Target, a GntR family transcriptional regulator from Streptomyces uncialis: MSYGPDDQIERDAPDAPYEQLAEILRARIARGDWKPDRALTAETRLSGEYKLSRPTIRRAIDALVDAGLVYRVPGRGAFVTARGAGGDT
Starting binder, a nanobody: QVQLVESGGGLVQAGGSLRLSCAASGRTSSIAAFGWFRQAPGKEREFVAVVEWSTGETDYAHSVKGRFTISRDNAKNTVYLQMNSLKPEDTAVYYCAVLGDEDEEPLFDYWGQGTQVTVSS

Backbone model:
Amino acid sequence: MSYGPDDQIERDAPDAPYEQLAEILRARIARGDWKPDRALTAETRLSGEYKLSRPTIRRAIDALVDAGLVYRVPGRGAFVTARGAGGDT
Amino acid sequence: QVQLVESGGGLVQAGGSLRLSCAASGRTSSIAAFGWFRQAPGKEREFVAVVEWSTGETDYAHSVKGRFTISRDNAKNTVYLQMNSLKPEDTAVYYCAVLGDEDEEPLFDYWGQGTQVTVSS
Repeated sequence: MSYGPDDQIERDAPDAPYEQLAEILRARIARGDWKPDRALTAETRLSGEYKLSRPTIRRAIDALVDAGLVYRVPGRGAFVTARGAGGDT
Repeated sequence: QVQLVESGGGLVQAGGSLRLSCAASGRTSSIAAFGWFRQAPGKEREFVAVVEWSTGETDYAHSVKGRFTISRDNAKNTVYLQMNSLKPEDTAVYYCAVLGDEDEEPLFDYWGQGTQVTVSS
């Protein structure tokens, strides 16, 4: 399954919702929706945008951290790495 | 309005240790977190370590976990990076940065000039 930055979660797809969201967010990061070292959209807002629980959002973000696309600042949220931003800037 | 001064870089043999310091001055009352980042030649800047200033909670990039330790001295508005078991791939310019929380979109706004760390094999 291939996901673009404007895709929505498909409940009937074989990939789990957190996997789908991780790929969607990866695509959004690569498109440049967030600058390097800038905070991602807050978990509460992502929860509303994608209709997913906060634990599911966190699990998707964890996958991005494992991939080196995002890092966390305790108490402050998740931030995009320069590598993740895909920038030919 | 925050100025950051890094120090402690240099040349060291693989397996060795270095301790970096970063002192903040200016309007330090709004600092939310300190971070260490690094950039090797021809590569993108990458995250190394972070400490949330009020709680002292820390996190690390996977590549440095267990080898690097970030710590703080609140009285001096100073953060340290203890780097042990250094490897040639740790060679980079290391930057200290602070998280500003005055914008709608928090980001690391203030950056030091960087200090060179070179690890020879």

Proteins of this family are bacterial DNA-binding regulators that switch genes on or off. Everything below, structures and outcomes alike, is computed; nothing has been measured. Residues are numbered sequentially along each chain, not by an antibody scheme.

The site combines a strand region (Tyr71, Arg72, Val73, Arg76, Phe79) with a loop (Asp37, Arg38, Ala39), plus Pro74 and the helix residues Ala82 and Arg83. It is greasy in the middle and charged around the edges. In the starting model, the binder's Phe108, in CDR3, packs against target Asp37, Tyr71, Val73 and Phe79, and its backbone pairs with that of Asp37. Binder Glu52 and Asp101 form salt bridges with target Arg76, Glu105 with Arg38, and framework Arg45 with Asp37. Framework Phe37 and Phe47 both rest on Tyr71.

## Step 1: alanine 32, proline 106 and leucine 107

The substitutions are alanine 32 to tyrosine, proline 106 to tryptophan and leucine 107 to glutamate. In the template, Ala32 (CDR1) packs on target Arg76, Pro106 shares a backbone hydrogen bond with Ala39, and Leu107 lies against Asp37 and Arg38.

The trio scores below the template, which stays. The model finds no dependable placement, so new contacts can't be read. Size may matter: tryptophan is far bulkier than proline.

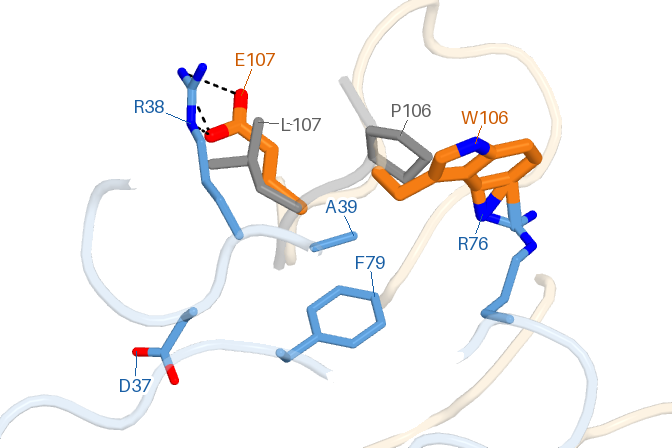
Proline 106 to tryptophan and leucine 107 to glutamate near target Asp37, Arg38, Ala39, Arg76 and Phe79, with the old side chains gray, the new ones orange and the target blue. Throughout, dashed lines are the polar contacts of just the one model drawn; the text goes by what most predictions agree on, which may be fewer bonds.

## Step 2: valine 50, glutamate 57 and phenylalanine 108

Here valine 50 becomes proline, glutamate 57 becomes histidine and phenylalanine 108 becomes methionine. Val50 and Glu57, both in CDR2, touch target Val73 and Pro74 respectively; Phe108 fills the greasy center.

The modelled interaction gets weaker, and the template is kept. Again the pose is too uncertain to interpret. Methionine lacks the aromatic ring that phenylalanine offers Tyr71 and Phe79, which may contribute.

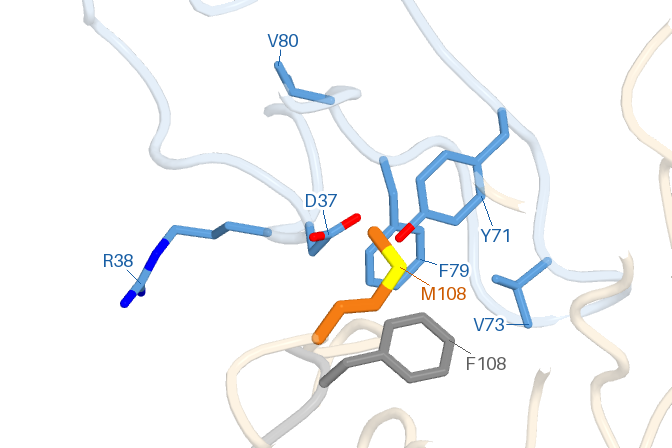
Phenylalanine 108 to methionine, laid onto the earlier design's pose, near target Asp37, Tyr71, Val73 and Phe79.

## Step 3: glutamate 105, phenylalanine 108 and aspartate 109

Three CDR3 substitutions come together: glutamate 105 to aspartate, phenylalanine 108 to tryptophan and aspartate 109 to glutamate. Glu105 has its salt bridge with target Arg38, Phe108 its central packing, and Asp109 no steady contact.

This version scores level with the template, which remains in place. Asp105 keeps the salt bridge, and Trp108 packs on Asp37 and hydrogen-bonds to Tyr71, but the packing on Val73 and Phe79 goes. Tryptophan is still a large aromatic, perhaps enough to offset what is lost.

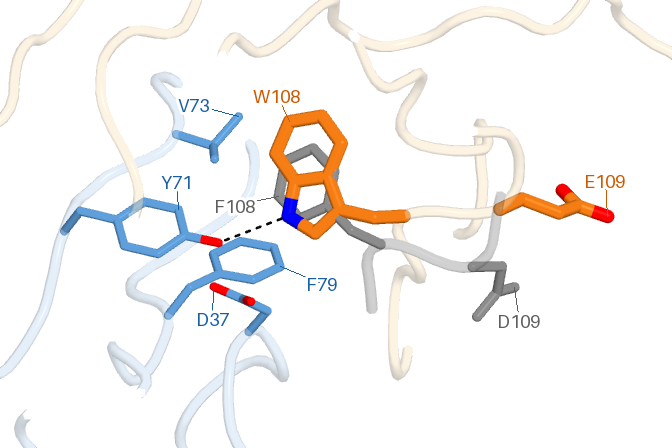
Phenylalanine 108 to tryptophan and aspartate 109 to glutamate near target Asp37, Tyr71, Val73 and Phe79.

## Step 4: glutamate 52, leucine 99 and leucine 107

Glutamate 52 changes to arginine, leucine 99 to phenylalanine and leucine 107 to isoleucine. Glu52 packs on target Pro74 and pairs with Arg76, Leu99 lies on Arg76 and Phe79, and Leu107 on Asp37 and Arg38.

The result ranks below the template, so nothing carries forward. No trustworthy pose emerges. A plausible factor is charge: arginine 52 would set positive against positive at Arg76.

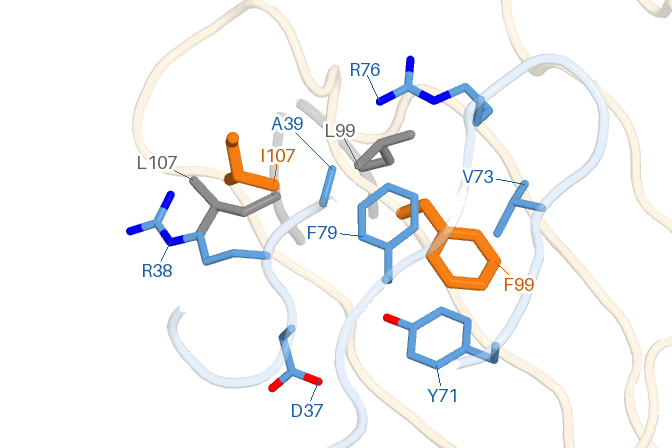
Leucine 99 to phenylalanine and leucine 107 to isoleucine near target Asp37, Arg38, Arg76 and Phe79.

## Step 5: glycine 100, leucine 107 and aspartate 109

The next set is glycine 100 to glutamate, leucine 107 to glycine and aspartate 109 to tyrosine. Only Leu107 has steady contacts beforehand, with target Asp37 and Arg38.

The modelled interaction becomes far stronger, and all three substitutions enter the template. Gly107 now only grazes Asp37, Arg38 and Phe79, while Tyr109 packs on Arg38; Glu100 touches nothing steadily. Tyrosine's broad ring probably suits the arginine side chain, but the three changes can't be credited separately.

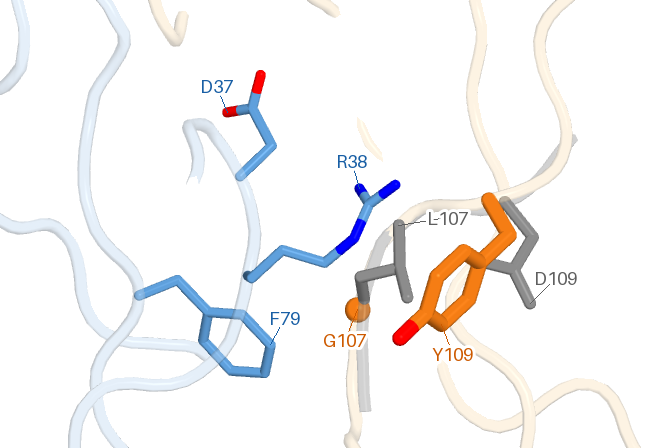
Leucine 107 to glycine and aspartate 109 to tyrosine near target Asp37, Arg38 and Phe79.

## Step 6: aspartate 59

A single substitution, aspartate 59 to asparagine, falls in CDR2, where the old residue makes only a faint contact with target Arg72.

It scores above the template and replaces it. The Asn59 side chain hydrogen-bonds to the backbone of Arg72 and packs on Pro74. These added contacts likely explain the gain, even though a negative charge near an arginine is given up.

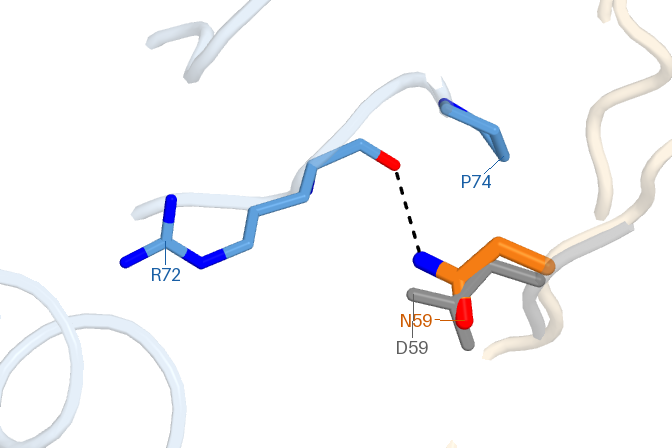
Aspartate 59 to asparagine near target Arg72 and Pro74.

## Step 7: serine 29

Serine 29 to aspartate is tried alone, in CDR1. The serine has no steady contact with the target.

The score hardly moves, and the template stands. Asp29 doesn't reach the target either, which fits the flat result.

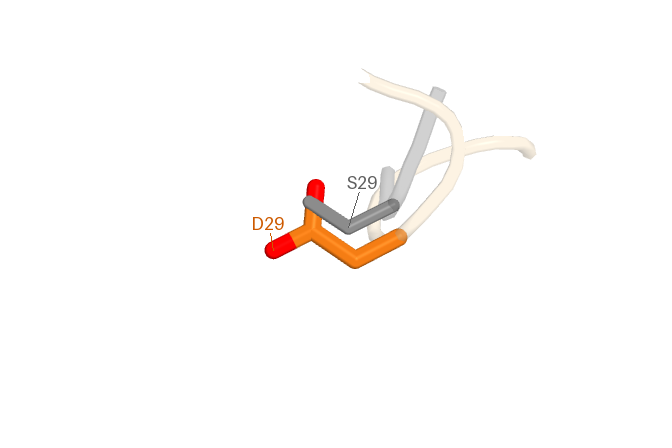
Serine 29 to aspartate, with no target residue close enough to be drawn.

## Step 8: glycine 107

Glycine 107 to threonine is another lone substitution. The glycine only skims target Asp37, Arg38 and Phe79.

The modelled interaction is far weaker, and glycine stays. Yet Thr107 gains contacts: its side chain hydrogen-bonds to the backbone of Asp37 and it packs on Arg38, while Glu105 regains a salt bridge with Arg38. In exchange, Phe108 loses a backbone hydrogen bond to Arg38, and Tyr109 its packing there. The added side chain may crowd out its better-placed neighbors.

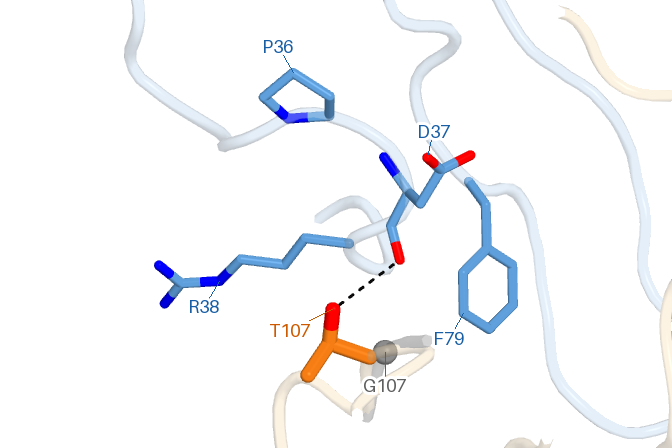
Glycine 107 to threonine near target Pro36, Asp37, Arg38 and Phe79.

## Step 9: alanine 32, phenylalanine 108 and tyrosine 109

Alanine 32 becomes lysine, phenylalanine 108 tryptophan and tyrosine 109 glutamate. The old residues pack on target Arg76, on the greasy center and on Arg38, in that order.

Together they score below the template, which is retained. Lys32 still packs on Arg76, Trp108 touches Asp37 and Tyr71, and Glu109 forms a salt bridge with Arg38, but Pro106 loses its backbone bond with Ala39. Lysine beside Arg76 puts like charges together, a possible cost.

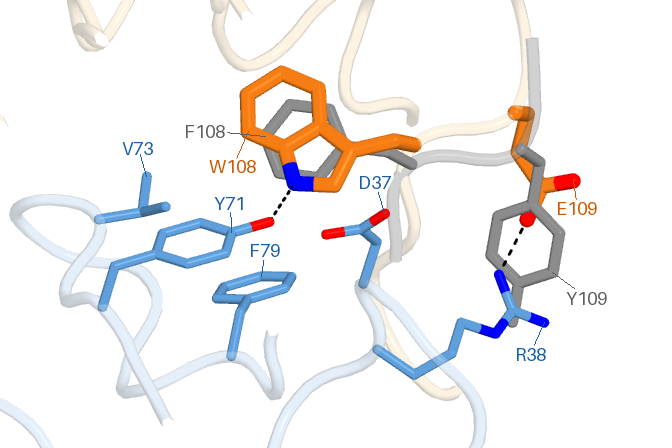
Phenylalanine 108 to tryptophan and tyrosine 109 to glutamate near target Asp37, Arg38, Tyr71, Val73 and Phe79.

## Step 10: alanine 32, serine 54 and leucine 99

The substitutions are alanine 32 to isoleucine, serine 54 to threonine and leucine 99 to alanine. Ala32 packs on target Arg76, Ser54 has no steady contact, and Leu99 covers Arg76 and Phe79.

This set scores above the template and becomes the new one. Ile32 still packs on Arg76 and Thr54 just brushes it, while Ala99 touches nothing and Asp101 loses its salt bridge with Arg76. The contacts alone don't account for the gain, nor show which change matters.

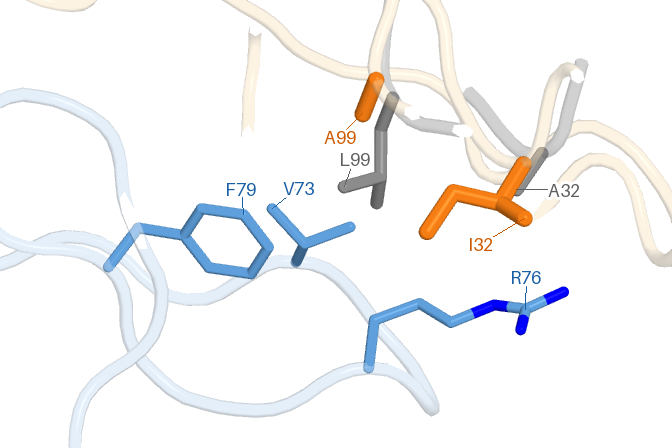
Leucine 99 to alanine and alanine 32 to isoleucine near target Val73, Arg76 and Phe79.

## Step 11: alanine 33, phenylalanine 108 and tyrosine 109

Alanine 33 to leucine joins phenylalanine 108 to tyrosine and tyrosine 109 to valine. Ala33 lightly touches target Val73; Phe108 and Tyr109 hold the center and Arg38.

The modelled interaction weakens greatly, so the template is unchanged. Its pose is unreliable. Valine 109 gives up the aromatic ring beside Arg38, one likely loss among several possible.

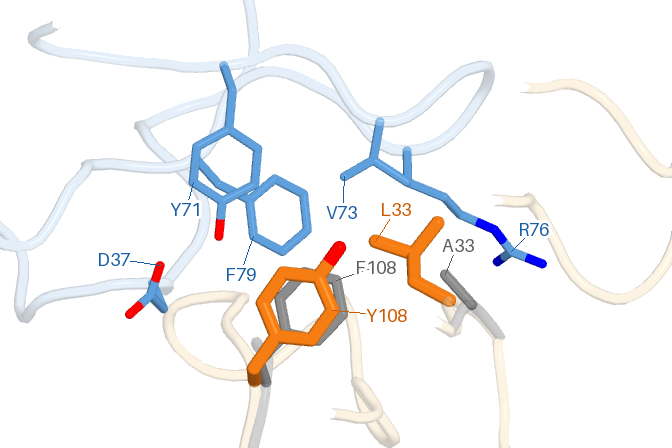
Phenylalanine 108 to tyrosine and alanine 33 to leucine, laid onto the earlier design's pose, near target Asp37, Tyr71, Val73 and Phe79.

## Step 12: threonine 54, phenylalanine 108 and tyrosine 109

Now threonine 54 changes to proline, phenylalanine 108 to leucine and tyrosine 109 to lysine. Thr54 grazes target Arg76, while the two aromatics keep their usual places.

The trio lands far below the template, and none is kept. Leu108 holds the backbone pairing with Asp37 but packs only on Tyr71; Lys109 has no steady contact, and Pro106 no longer packs on Phe79. Lysine is probably unwelcome beside the positive Arg38.

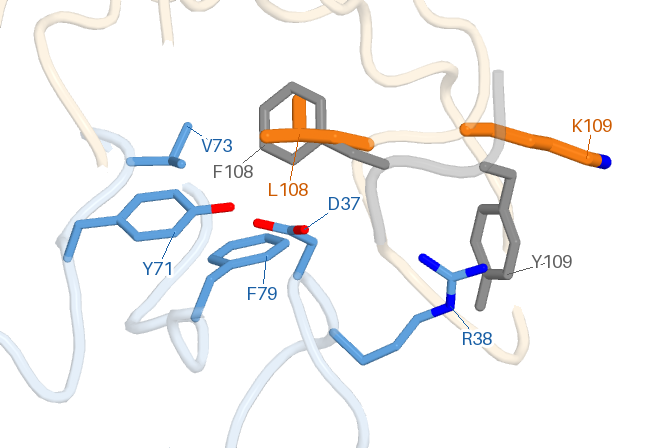
Phenylalanine 108 to leucine and tyrosine 109 to lysine near target Asp37, Arg38, Tyr71, Val73 and Phe79.

## Step 13: proline 106

Proline 106 to tyrosine is tested alone. The proline shares a backbone hydrogen bond with target Ala39 and packs on Ala39 and Phe79.

It scores below the template, so proline remains. Tyr106 keeps the backbone bond and packs on Arg76 and Phe79, so the contacts don't clearly explain the drop.

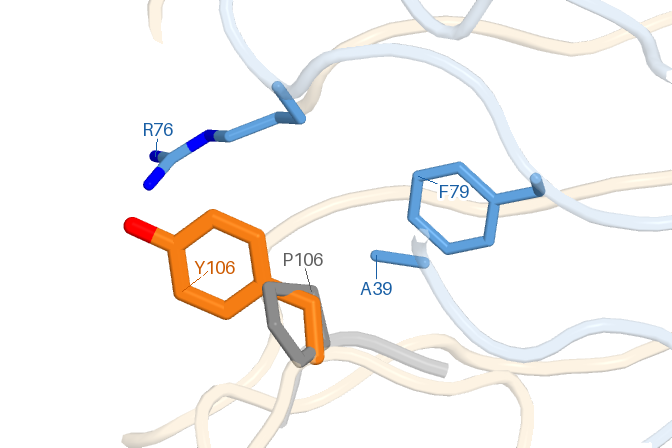
Proline 106 to tyrosine near target Ala39, Arg76 and Phe79.

## Step 14: isoleucine 32, valine 50 and glutamate 52

Isoleucine 32 becomes lysine, valine 50 isoleucine and glutamate 52 arginine. Ile32 packs on target Arg76, Val50 on Val73, and Glu52 on Pro74 and Arg76, with a salt bridge to the latter.

The modelled interaction is much weaker, and the template holds. The binder can't be placed with confidence. Two new positive charges near Arg76, one replacing a negative, probably work against it.

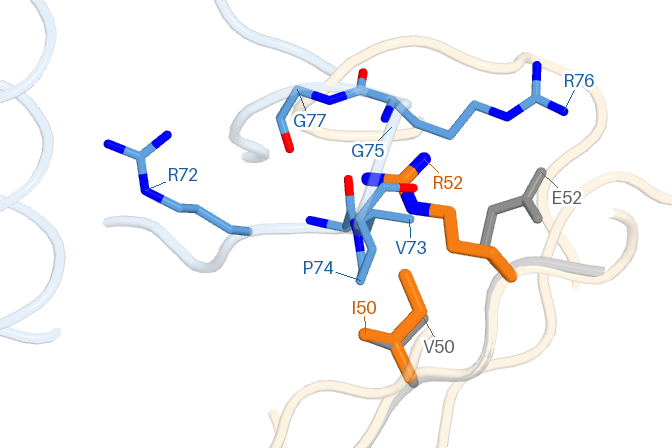
Glutamate 52 to arginine and valine 50 to isoleucine, laid onto the earlier design's pose, near target Val73, Pro74 and Arg76.

## Step 15: glutamate 57, asparagine 59 and phenylalanine 108

Glutamate 57 to tryptophan, asparagine 59 to aspartate and phenylalanine 108 to methionine are combined. Glu57 packs on target Pro74, Asn59 also hydrogen-bonds to the backbone of Arg72, and Phe108 anchors the center.

The score falls far below the template, which stays. The whole pose shifts, and none of the three new residues makes a steady contact. Losing the aromatic ring at 108 may help loosen the original position.

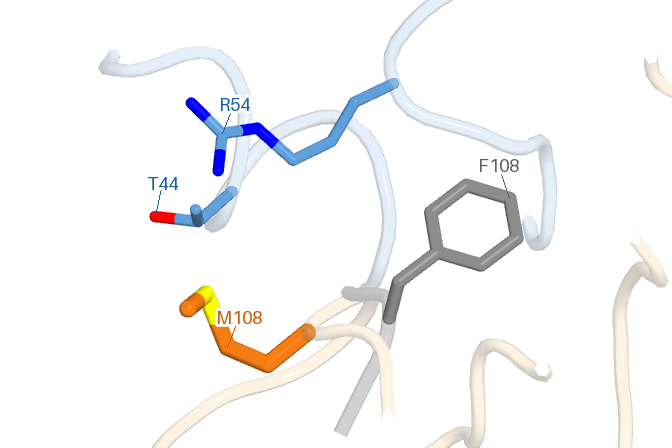
Phenylalanine 108 to methionine, with the old binder laid onto the new pose, near target Thr44 and Arg54.

## Step 16: threonine 58, proline 106 and phenylalanine 108

The changes are threonine 58 to tyrosine, proline 106 to valine and phenylalanine 108 to isoleucine. Thr58 just meets target Pro74; Pro106 and Phe108 have their backbone bonds and packing.

This version ranks far below the template and is dropped. The model can't settle on a pose. Isoleucine 108 is greasy but not aromatic, a likely part of the problem.

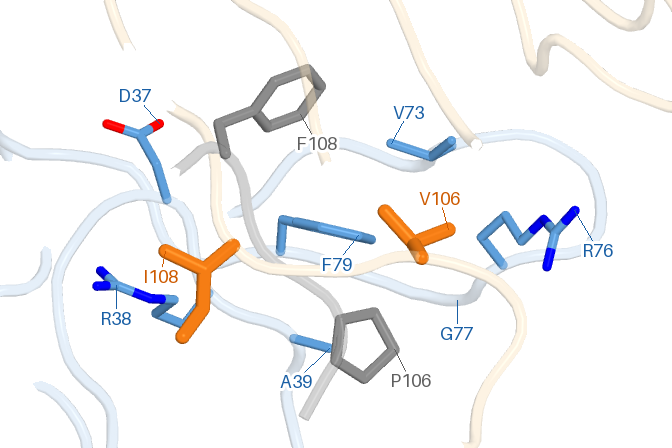
Phenylalanine 108 to isoleucine and proline 106 to valine, laid onto the earlier design's pose, near target Asp37, Ala39, Val73 and Phe79.

## Step 17: proline 106 again

Proline 106 to leucine is made alone, at the residue that bonds to target Ala39 and packs on Ala39 and Phe79.

The two versions score about equally, and the template keeps its proline. Leu106 preserves those contacts and adds Arg76. Glu105 regains its salt bridge with Arg38, while Glu52 loses its packing on Pro74, so gains and losses may roughly cancel.

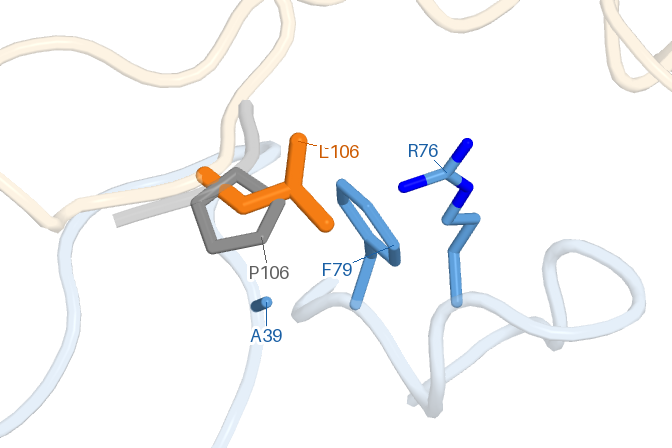
Proline 106 to leucine near target Ala39, Arg76 and Phe79.

## Step 18: proline 106, phenylalanine 108 and tyrosine 109

Proline 106 to leucine returns with phenylalanine 108 to leucine and tyrosine 109 to glutamine. The old residues contact target Ala39 and Phe79, the greasy center, and Arg38.

The modelled interaction is far weaker, and the template survives. No reliable pose appears. Since leucine 106 alone was neutral, the damage probably comes from losing one or both aromatic rings.

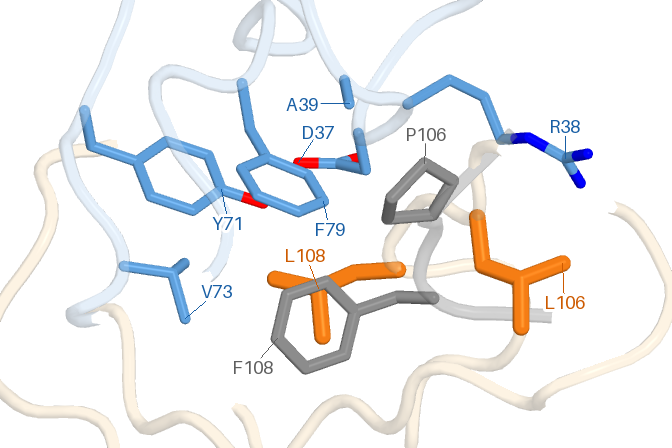
Phenylalanine 108 to leucine and proline 106 to leucine near target Asp37, Ala39, Tyr71, Val73 and Phe79.

## The best design

The best design is the template from step 10, predicted to bind far more strongly than the start: QVQLVESGGGLVQAGGSLRLSCAASGRTSSIIAFGWFRQAPGKEREFVAVVEWTTGETNYAHSVKGRFTISRDNAKNTVYLQMNSLKPEDTAVYYCAVAEDEDEEPGFYYWGQGTQVTVSS

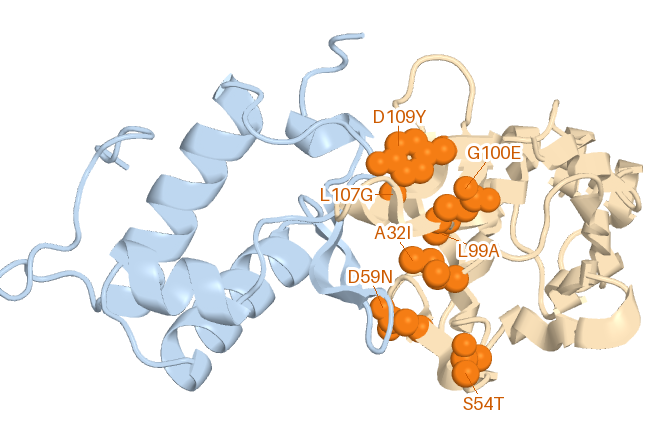
The whole final complex, target pale blue and binder pale orange, with side chains that differ from the start as orange spheres.

## What this target wants from a binder

The predictions favor a large aromatic at binder position 108, filling the space between target Asp37, Tyr71, Val73 and Phe79. Phenylalanine is the safest choice. Tryptophan held level in one combination and sat in a losing one; methionine, leucine, isoleucine and tyrosine appeared only in losing sets, though never alone.

Next door, position 107 favors glycine: threonine alone was costly. Tyrosine at 109 suits Arg38, and every later set that replaced it lost, always alongside other changes. Position 106 tolerates proline or leucine, but tyrosine scored lower.

In CDR2, asparagine 59 is the clearest single gain, reaching the Arg72 backbone and Pro74. Near Arg76, the predictions favor a negative side chain at 52 and a greasy one at 32. Avoid adding positive charge there: lysine 32 and arginine 52 appeared only in losing combinations. Finally, more contacts don't guarantee a better score, as threonine 107 shows.